The target is a tail assembly chaperone, possibly just one domain of it: MTSDEDLEYTLESTTRTFTVVLHNAPATKRPYATMAMLPTRAIITECTGGRSPDVNLHGFLILNGKPTKRTTDERFGDVLNPSERMNHAPDWVRDLVADVLAKADGDE

The starting antibody Fv, numbered sequentially along each chain, is: VH: EVKLDETGGGLVQPGRPMKLSCVASGFTFPILAANWVRQSPEKGLEWVAQIFDNGDEIETYYSDSVKGRFTISRDDSKSSVYLQMNNLRAEDMGIYYCTSDYGRTDYWGQGTLVTVSA VL: DVVMTQTPLSLPVSLGDQASISCRSSQSLYNSRYGPFLHWYLQKPGQSPKLLIYKVSNRASGVPDRFSGSGSGTDFTLKISRVEAEDLGVYFCSQGHGDSITFGGGTKLEIK

Backbone model:
Amino acid sequence: MTSDEDLEYTLESTTRTFTVVLHNAPATKRPYATMAMLPTRAIITECTGGRSPDVNLHGFLILNGKPTKRTTDERFGDVLNPSERMNHAPDWVRDLVADVLAKADGDE
Amino acid sequence: EVKLDETGGGLVQPGRPMKLSCVASGFTFPILAANWVRQSPEKGLEWVAQIFDNGDEIETYYSDSVKGRFTISRDDSKSSVYLQMNNLRAEDMGIYYCTSDYGRTDYWGQGTLVTVSA
Amino acid sequence: DVVMTQTPLSLPVSLGDQASISCRSSQSLYNSRYGPFLHWYLQKPGQSPKLLIYKVSNRASGVPDRFSGSGSGTDFTLKISRVEAEDLGVYFCSQGHGDSITFGGGTKLEIK
Repeated sequence: MTSDEDLEYTLESTTRTFTVVLHNAPATKRPYATMAMLPTRAIITECTGGRSPDVNLHGFLILNGKPTKRTTDERFGDVLNPSERMNHAPDWVRDLVADVLAKADGDE
Repeated sequence: EVKLDETGGGLVQPGRPMKLSCVASGFTFPILAANWVRQSPEKGLEWVAQIFDNGDEIETYYSDSVKGRFTISRDDSKSSVYLQMNNLRAEDMGIYYCTSDYGRTDYWGQGTLVTVSA
Repeated sequence: DVVMTQTPLSLPVSLGDQASISCRSSQSLYNSRYGPFLHWYLQKPGQSPKLLIYKVSNRASGVPDRFSGSGSGTDFTLKISRVEAEDLGVYFCSQGHGDSITFGGGTKLEIK
């Protein structure tokens, strides 16, 4: 093992993860028609390299118009992608991600 | 293809039992909730029973008209839902549908006819 | 129990007409956290009911955009902008709020 004070490397990517508590998020339509999920947390994962972030919403399943204790999730990929064919995220999810990232980039 | 197939209907005398079965095919994950809904000319569509897997236990719910007489159950290894109907009455006659929310639609089977006649 | 009342009971139309079907609940279906769980089904002759609209205004998979739903509180409406022959049958509303599921009595859409 040699001592080396001048290592050569290239940083290939950086990943940031944000855990967001949601207090008044709207119920989602997916993955069900007559059931819904009430989101209470969002996990935002941003990886450098030009991709928009992924979002995983976590929450409680709603059955018969009432929240149950069953948890479920819904994932959206590439949520800042302008292509509507590739980006299925609701507007409020896109707005949330943009706001969280802007605050993280603008705040210390 | 996602399908629900009901079987077990037929002619039954009042006061006798009957068991209905519903087999789900084409689902990629377990059914969370399923319902039995019946249809008659006199009363239209009536919800009968619901079964729900809450993650810890199986919950069951019944309309007041069948409570104590009917039992809904499930066997996830066979992708099946059942309705045990005891002490059948004339007002229980109708087409019985199995229903389940999957994807972005609410699937209904083709129905099975229950006729209650002396 | 929440009673669902549909009007009209029968709706004769000509092909190409707009059709409007009303569903009224005996109790408000308002919920500030999740919205109303009000749905519309079509039962074509000899078939089982099929979901058209879920949660007031969302079209189910494969449902044409000539179908639209609206409403709030106790009053809900299904509209068909241009009726086609395949739209004929009986329309039902349903609600999944509270301890049970209940259905409207149906509206028969038929040709004049």

All structures here are models, and every effect on binding is predicted from them rather than measured.

## Design 1

Heavy-chain D106Q ranks better than the starting Fv and becomes the incumbent. The start cannot be placed on the target with confidence, whereas this design can. Q106, in CDR-H3, only grazes target T34, too little to explain the gain. Removing a negative charge may help the loop indirectly.

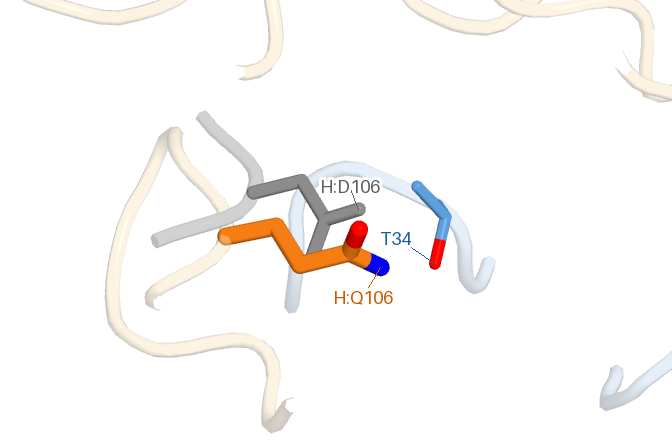
Heavy-chain D106Q beside target T34, with the old side chain gray, the new one orange and target residues blue. Here and below, any dashes link polar atoms that lie close in one sampled model; the text goes by what most predictions agree on, which may be fewer bonds.

## Design 2

With heavy-chain F52L/Y102N and light-chain Y34F, predicted affinity falls sharply. In the incumbent, heavy-chain F52 lies against target L61, L63, T68 and R70, and light-chain Y34 against L38, I62, G65 and P67. Heavy-chain Y102 has no consistent partner. The variant has no reliable placement; losing the F52 ring or the Y34 hydroxyl could matter, but neither is isolated.

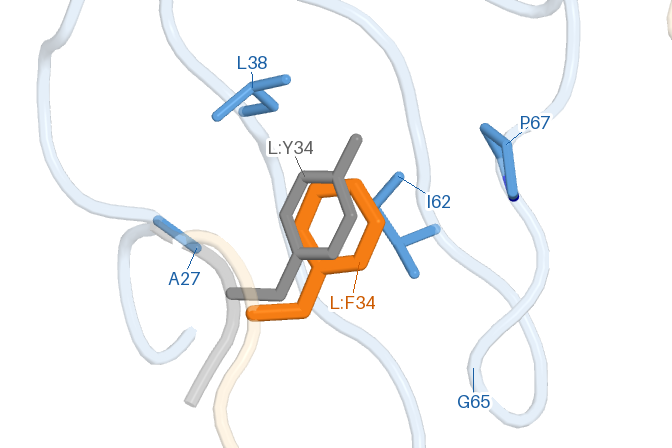
Light-chain Y34F with target A27, L38, I62, G65 and P67.

## Design 3

Heavy-chain N54D/G103K with light-chain F37L ranks far worse, and the binding mode becomes uncertain. Heavy-chain N54 only brushes target K69 and R70, but G103 makes a main-chain hydrogen bond with target A33, where a lysine might be awkward. Light-chain F37 covers target T34, M35, A36, I62 and G65, a patch that leucine would probably fill less well.

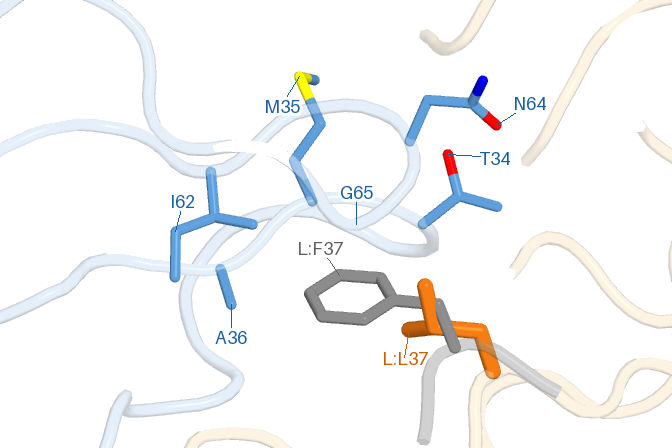
Light-chain F37L with target T34, M35, A36, I62, N64 and G65.

## Design 4

Heavy-chain D101G is computed to be strongly unfavorable. This CDR-H3 aspartate hydrogen-bonds to target T34 and to the backbone of T34 and M35, resting against both. Glycine removes the carboxylate and makes the loop more flexible. The model no longer settles on a placement, suggesting that D101 anchors the complex.

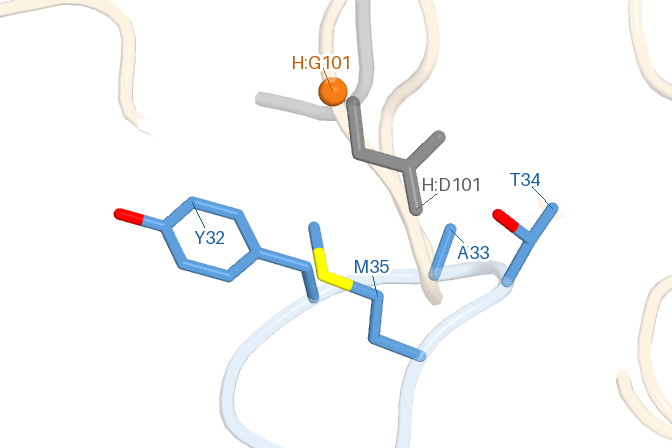
Heavy-chain D101G laid onto the earlier design's pose, with target Y32, A33, T34 and M35.

## Design 5

Predicted affinity decreases steeply with heavy-chain Q50V/D53Y/R104F, and no dependable pose remains. In the incumbent's CDR-H2, Q50 contacts target L63 and hydrogen-bonds to N64, while D53 holds target R70 by a salt bridge and a backbone hydrogen bond. Valine and tyrosine cannot reproduce that side-chain chemistry. R104F removes a positive charge near target R30, but any benefit is hidden.

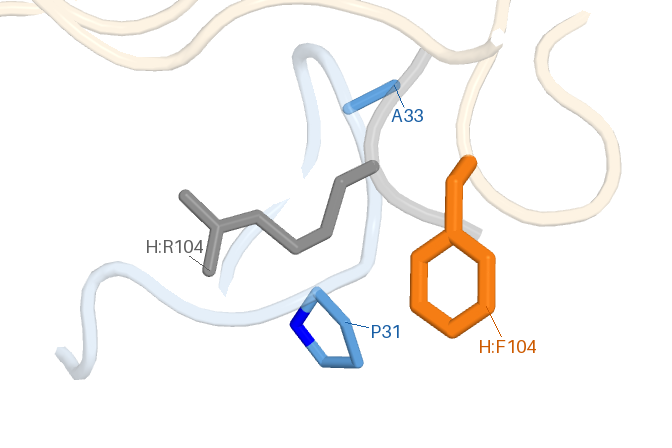
Heavy-chain R104F with target P31 and A33.

## Design 6

Heavy-chain D101Y is predicted to be very harmful. Tyrosine supplies the bulk that glycine lacked, yet the Fv again fails to dock convincingly. The common loss is the short carboxylate, so its hydrogen bonds to target T34 and M35 probably matter more than filling space.

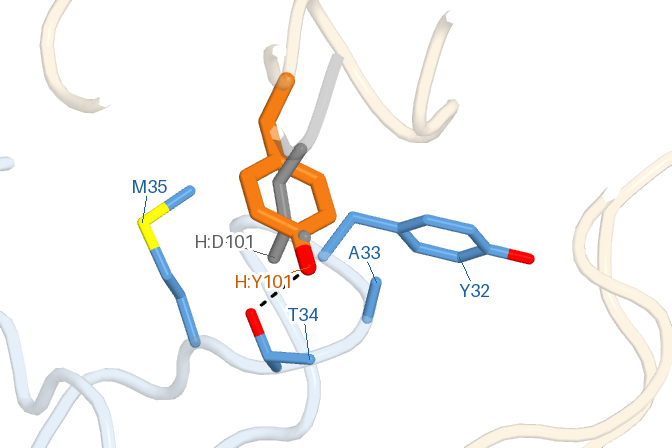
Heavy-chain D101Y with target Y32, A33, T34 and M35.

## Design 7

Light-chain R33G is predicted to be harmless, with no clear gain, so the incumbent stays. In CDR-L1, R33 leans on target N24 and L38 and hydrogen-bonds to the backbone of A25 and A27. Glycine just skims P26 and A27. The arginine's contacts look substantial but appear dispensable.

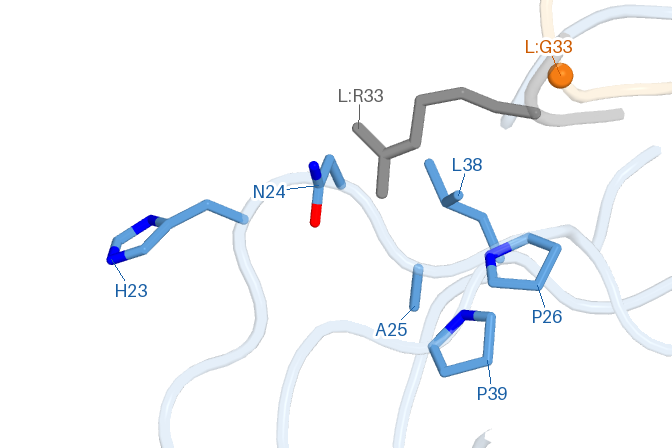
Light-chain R33G with target H23, N24, A25, P26, L38 and P39.

## Design 8

Light-chain H39T/Y54I ranks worse. The shorter threonine loses H39's contact with target T34, although isoleucine at framework position 54 still meets target A33. The heavy chain also adjusts: N54, D101 and R104 gain contacts, while A33 leaves target L63, and D53 and G103 lose backbone hydrogen bonds. The smaller side chains may seat the Fv less well.

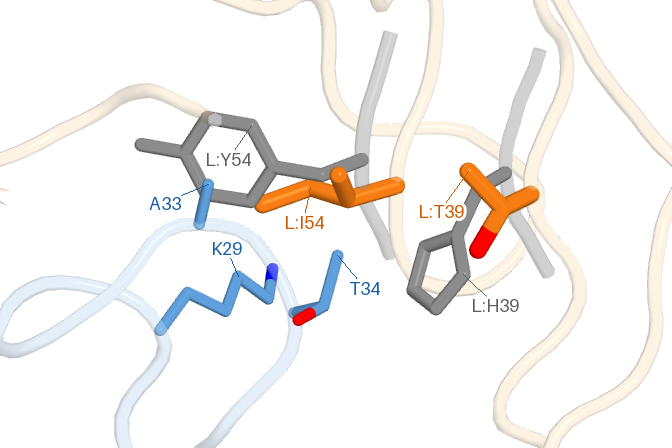
Light-chain H39T/Y54I with target K29, A33 and T34.

## Design 9

Heavy-chain N54E/Y102I is computed to be unfavorable. Where N54 hardly reached target K69 and R70, glutamate lies along K69 and hydrogen-bonds to its backbone. Position 102 has no lasting partner either way, and heavy-chain A33 loses target L63. These contacts do not clearly explain the decline; Y102 might support its own loop.

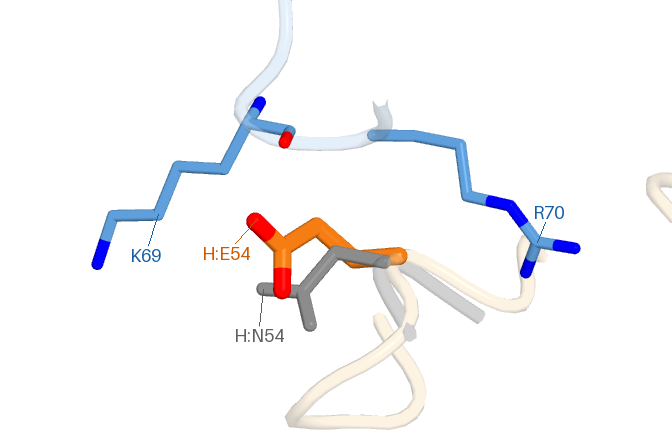
Heavy-chain N54E with target K69 and R70.

## Design 10

Predicted affinity rises with heavy-chain A33L and light-chain N58D/G96N, making this the incumbent. In CDR-H1, leucine keeps alanine's contact with target L63 and extends to M35, a good hydrophobic match. In CDR-L3, N96 hydrogen-bonds to the backbone of target T34, replacing glycine's main-chain bond with G65. Light-chain D58 gives up a hydrogen bond to target K29 and sits loosely by K29 and R30, where negative charge may suit.

Heavy-chain N54 gains a main-chain bond with target R70, while heavy-chain D101 and G103 and light-chain F37 each shed some contact. No single replacement can take the credit.

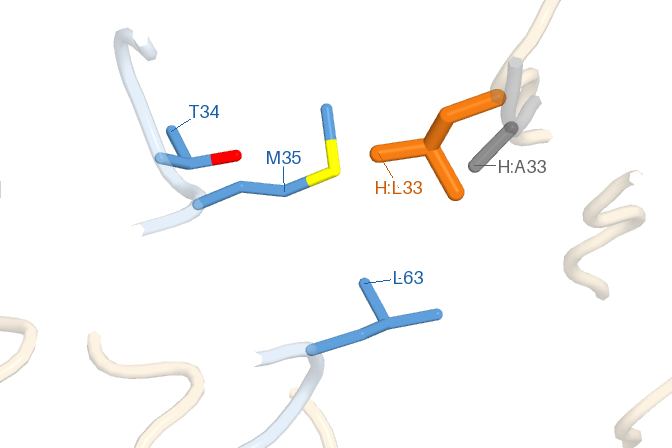
Heavy-chain A33L with target T34, M35 and L63.

## Design 11

Light-chain F37L/Y54F ranks much worse, leaving the pose unresolved. F37 rests on target T34, M35, A36 and I62, and Y54 on A33. F37L also appeared in design 3, which casts suspicion on losing that ring, though the missing Y54 hydroxyl could contribute.

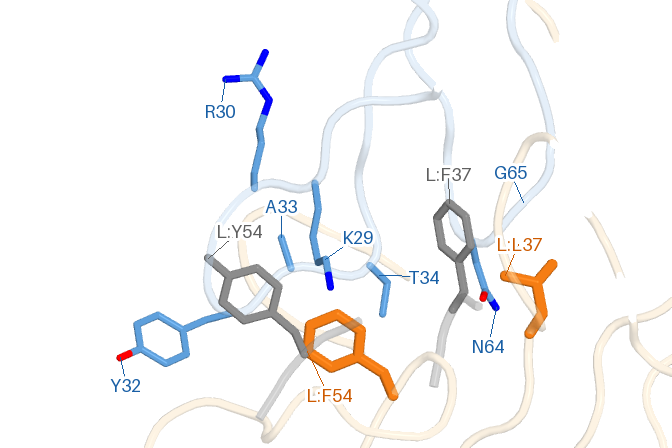
Light-chain F37L/Y54F with target K29, R30, Y32, A33, T34, N64 and G65.

## Design 12

Heavy-chain F52L/D101L/R104D is computed to be highly unfavorable, with no trustworthy placement. Leucine at 101 is close to aspartate in size but cannot hydrogen-bond through its side chain to target T34. F52L again removes the ring over target L61, L63, T68 and R70. Either loss could mask any benefit from reversing the charge of R104, beside target R30 and P31.

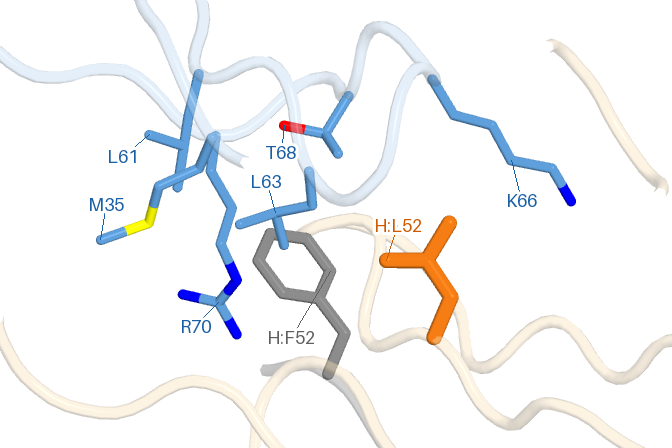
Heavy-chain F52L with target M35, L61, L63, K66, T68 and R70.

## Design 13

With heavy-chain G103S and light-chain R33G/N96G, predicted affinity decreases. Serine, like G103, only skirts target P31, Y32 and A33. R33G sheds contacts with target A25, A27 and L38, but was tolerated in design 7. N96G trades the hydrogen bond to target T34 for faint contact with N64 and G65. That is a plausible cause, although serine might also strain CDR-H3.

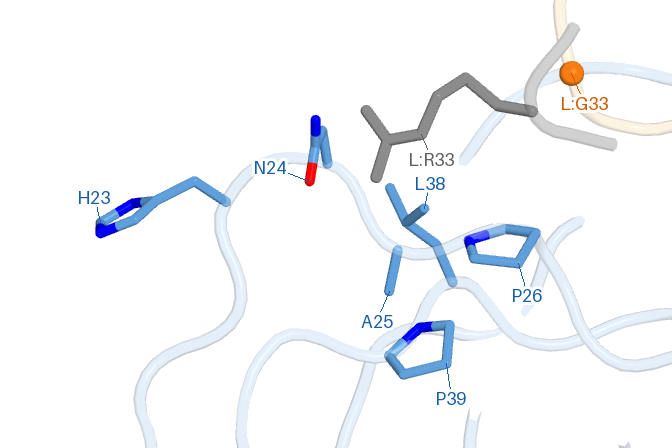
Light-chain R33G with target H23, N24, A25, P26, L38 and P39.

## Design 14

Heavy-chain R104E leaves predicted affinity essentially unchanged and is not kept. Arginine sits near the like charge of target R30; glutamate lies against R30 and forms a salt bridge. Heavy-chain D101 gains contact with target Y32, while N54 loses K69. The charge pairing looks attractive, but may earn little once the cost of shedding water is paid.

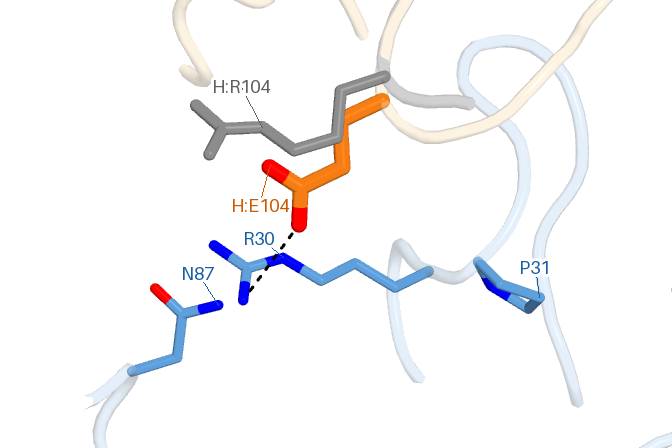
Heavy-chain R104E with target R30, P31 and N87.

## Design 15

Heavy-chain L32F/N54H with light-chain H39N is predicted to be harmful. F32 extends leucine's contact with target R70 to Y32, M35 and L61. H54 meets target T68 and K69 and bonds to the K69 backbone, but loses the main-chain bond with R70. Light-chain N39 scarcely reaches target T34, against which histidine rested. Those losses may outweigh the added packing.

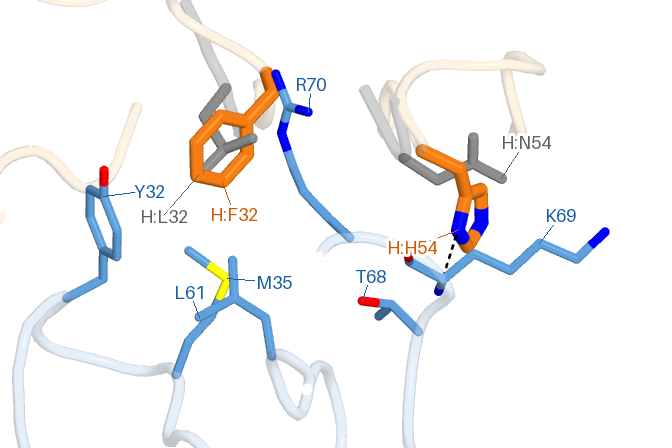
Heavy-chain L32F/N54H with target Y32, M35, L61, T68, K69 and R70.

## Design 16

Predicted affinity increases with light-chain Y30T/H97G, and this design takes over as incumbent. Position 30 has no persistent target contact before or after, and 97 only brushes target N64 and G65 in both. Light-chain R33 actually loses contacts with target A27 and L38, and light-chain D99 its salt bridge with K66. The contacts do not explain the gain; smaller residues may let CDR-L1 and CDR-L3 settle more easily.

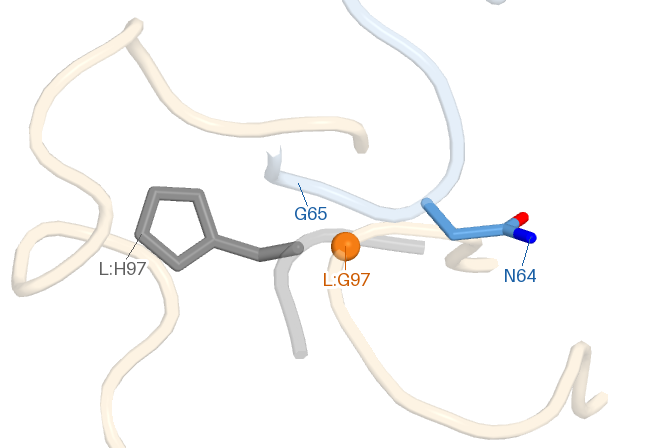
Light-chain H97G with target N64 and G65.

## Design 17

Heavy-chain Q50S/D101F with light-chain K55F ranks worse. Serine loses Q50's hold on target L63 and N64. F101 exchanges the hydrogen bonds to target T34 for packing against A33 and M35. In CDR-L2, K55 donates hydrogen bonds to the backbone of target K29, A33 and M35, whereas phenylalanine simply lies against K29, T34, M35 and A36. Heavy-chain R104 is no longer close to target R30. A pose survives without D101 here, but nonpolar contact seems not to repay the lost hydrogen bonds.

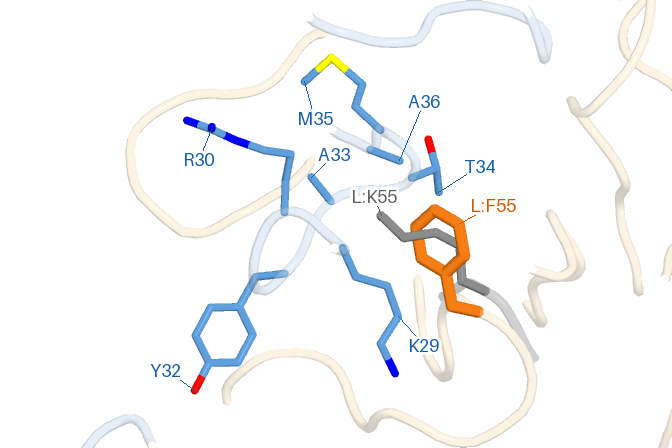
Light-chain K55F with target K29, R30, Y32, A33, T34, M35 and A36.

## Design 18

Heavy-chain L32F alone ranks about level with the incumbent and is not adopted. The ring keeps leucine's contacts with target L61 and R70 and adds Y32 and M35, while heavy-chain D53 loses its salt bridge with R70. These effects may cancel. The result points to heavy-chain N54H or light-chain H39N as the likelier liability in design 15, though the background differs.

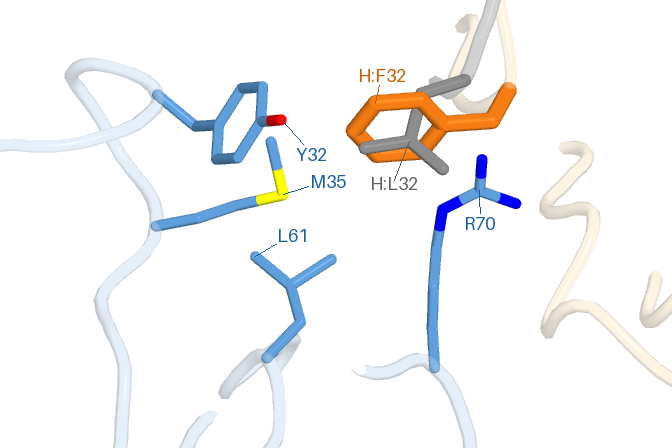
Heavy-chain L32F with target Y32, M35, L61 and R70.

## What the target wants

Design 16 is the best overall, carrying heavy-chain A33L/D106Q and light-chain Y30T/N58D/G96N/H97G. It ranks far better than the start, with a moderately confident predicted interface.

Its sequence is: VH: EVKLDETGGGLVQPGRPMKLSCVASGFTFPILLANWVRQSPEKGLEWVAQIFDNGDEIETYYSDSVKGRFTISRDDSKSSVYLQMNNLRAEDMGIYYCTSDYGRTQYWGQGTLVTVSA VL: DVVMTQTPLSLPVSLGDQASISCRSSQSLTNSRYGPFLHWYLQKPGQSPKLLIYKVSDRASGVPDRFSGSGSGTDFTLKISRVEAEDLGVYFCSQNGGDSITFGGGTKLEIK

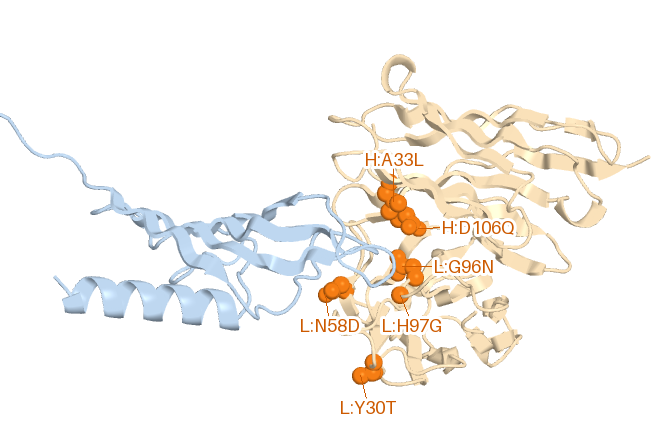
The final complex, with the target pale blue, the binder pale orange and side chains that differ from the start as orange spheres.

The predictions favor polar partners for the target loop from K29 to M35. Heavy-chain D101 has the clearest support, hydrogen-bonding to T34. Light-chain N96 also bonds to T34, and light-chain K55 to the loop's backbone, while light-chain H39 and Y54 rest against T34 and A33.

The target's hydrophobic strand residues appear to suit aliphatic and aromatic cover: heavy-chain L32, L33 and F52 over L61 and neighboring L63 and M35, and light-chain Y34 and F37 over A36, L38 and I62. Beside these, heavy-chain Q50 hydrogen-bonds to target N64, and acidic D53 and the N54 backbone hold R70. Most of these preferences rest on modeled contacts and combined replacements, so they are less certain.

The predictions also favor glutamine over aspartate at heavy-chain 106, and the smaller light-chain T30/G97 pair, despite little direct contact. They argue against removing the heavy-chain D101 carboxylate and, more tentatively, against shrinking heavy-chain F52 or light-chain F37 and H39, or trading hydrogen-bonding side chains for nonpolar ones. Extra contact alone is not enough: neither a salt bridge at heavy-chain 104 nor a larger ring at heavy-chain 32 raises predicted affinity.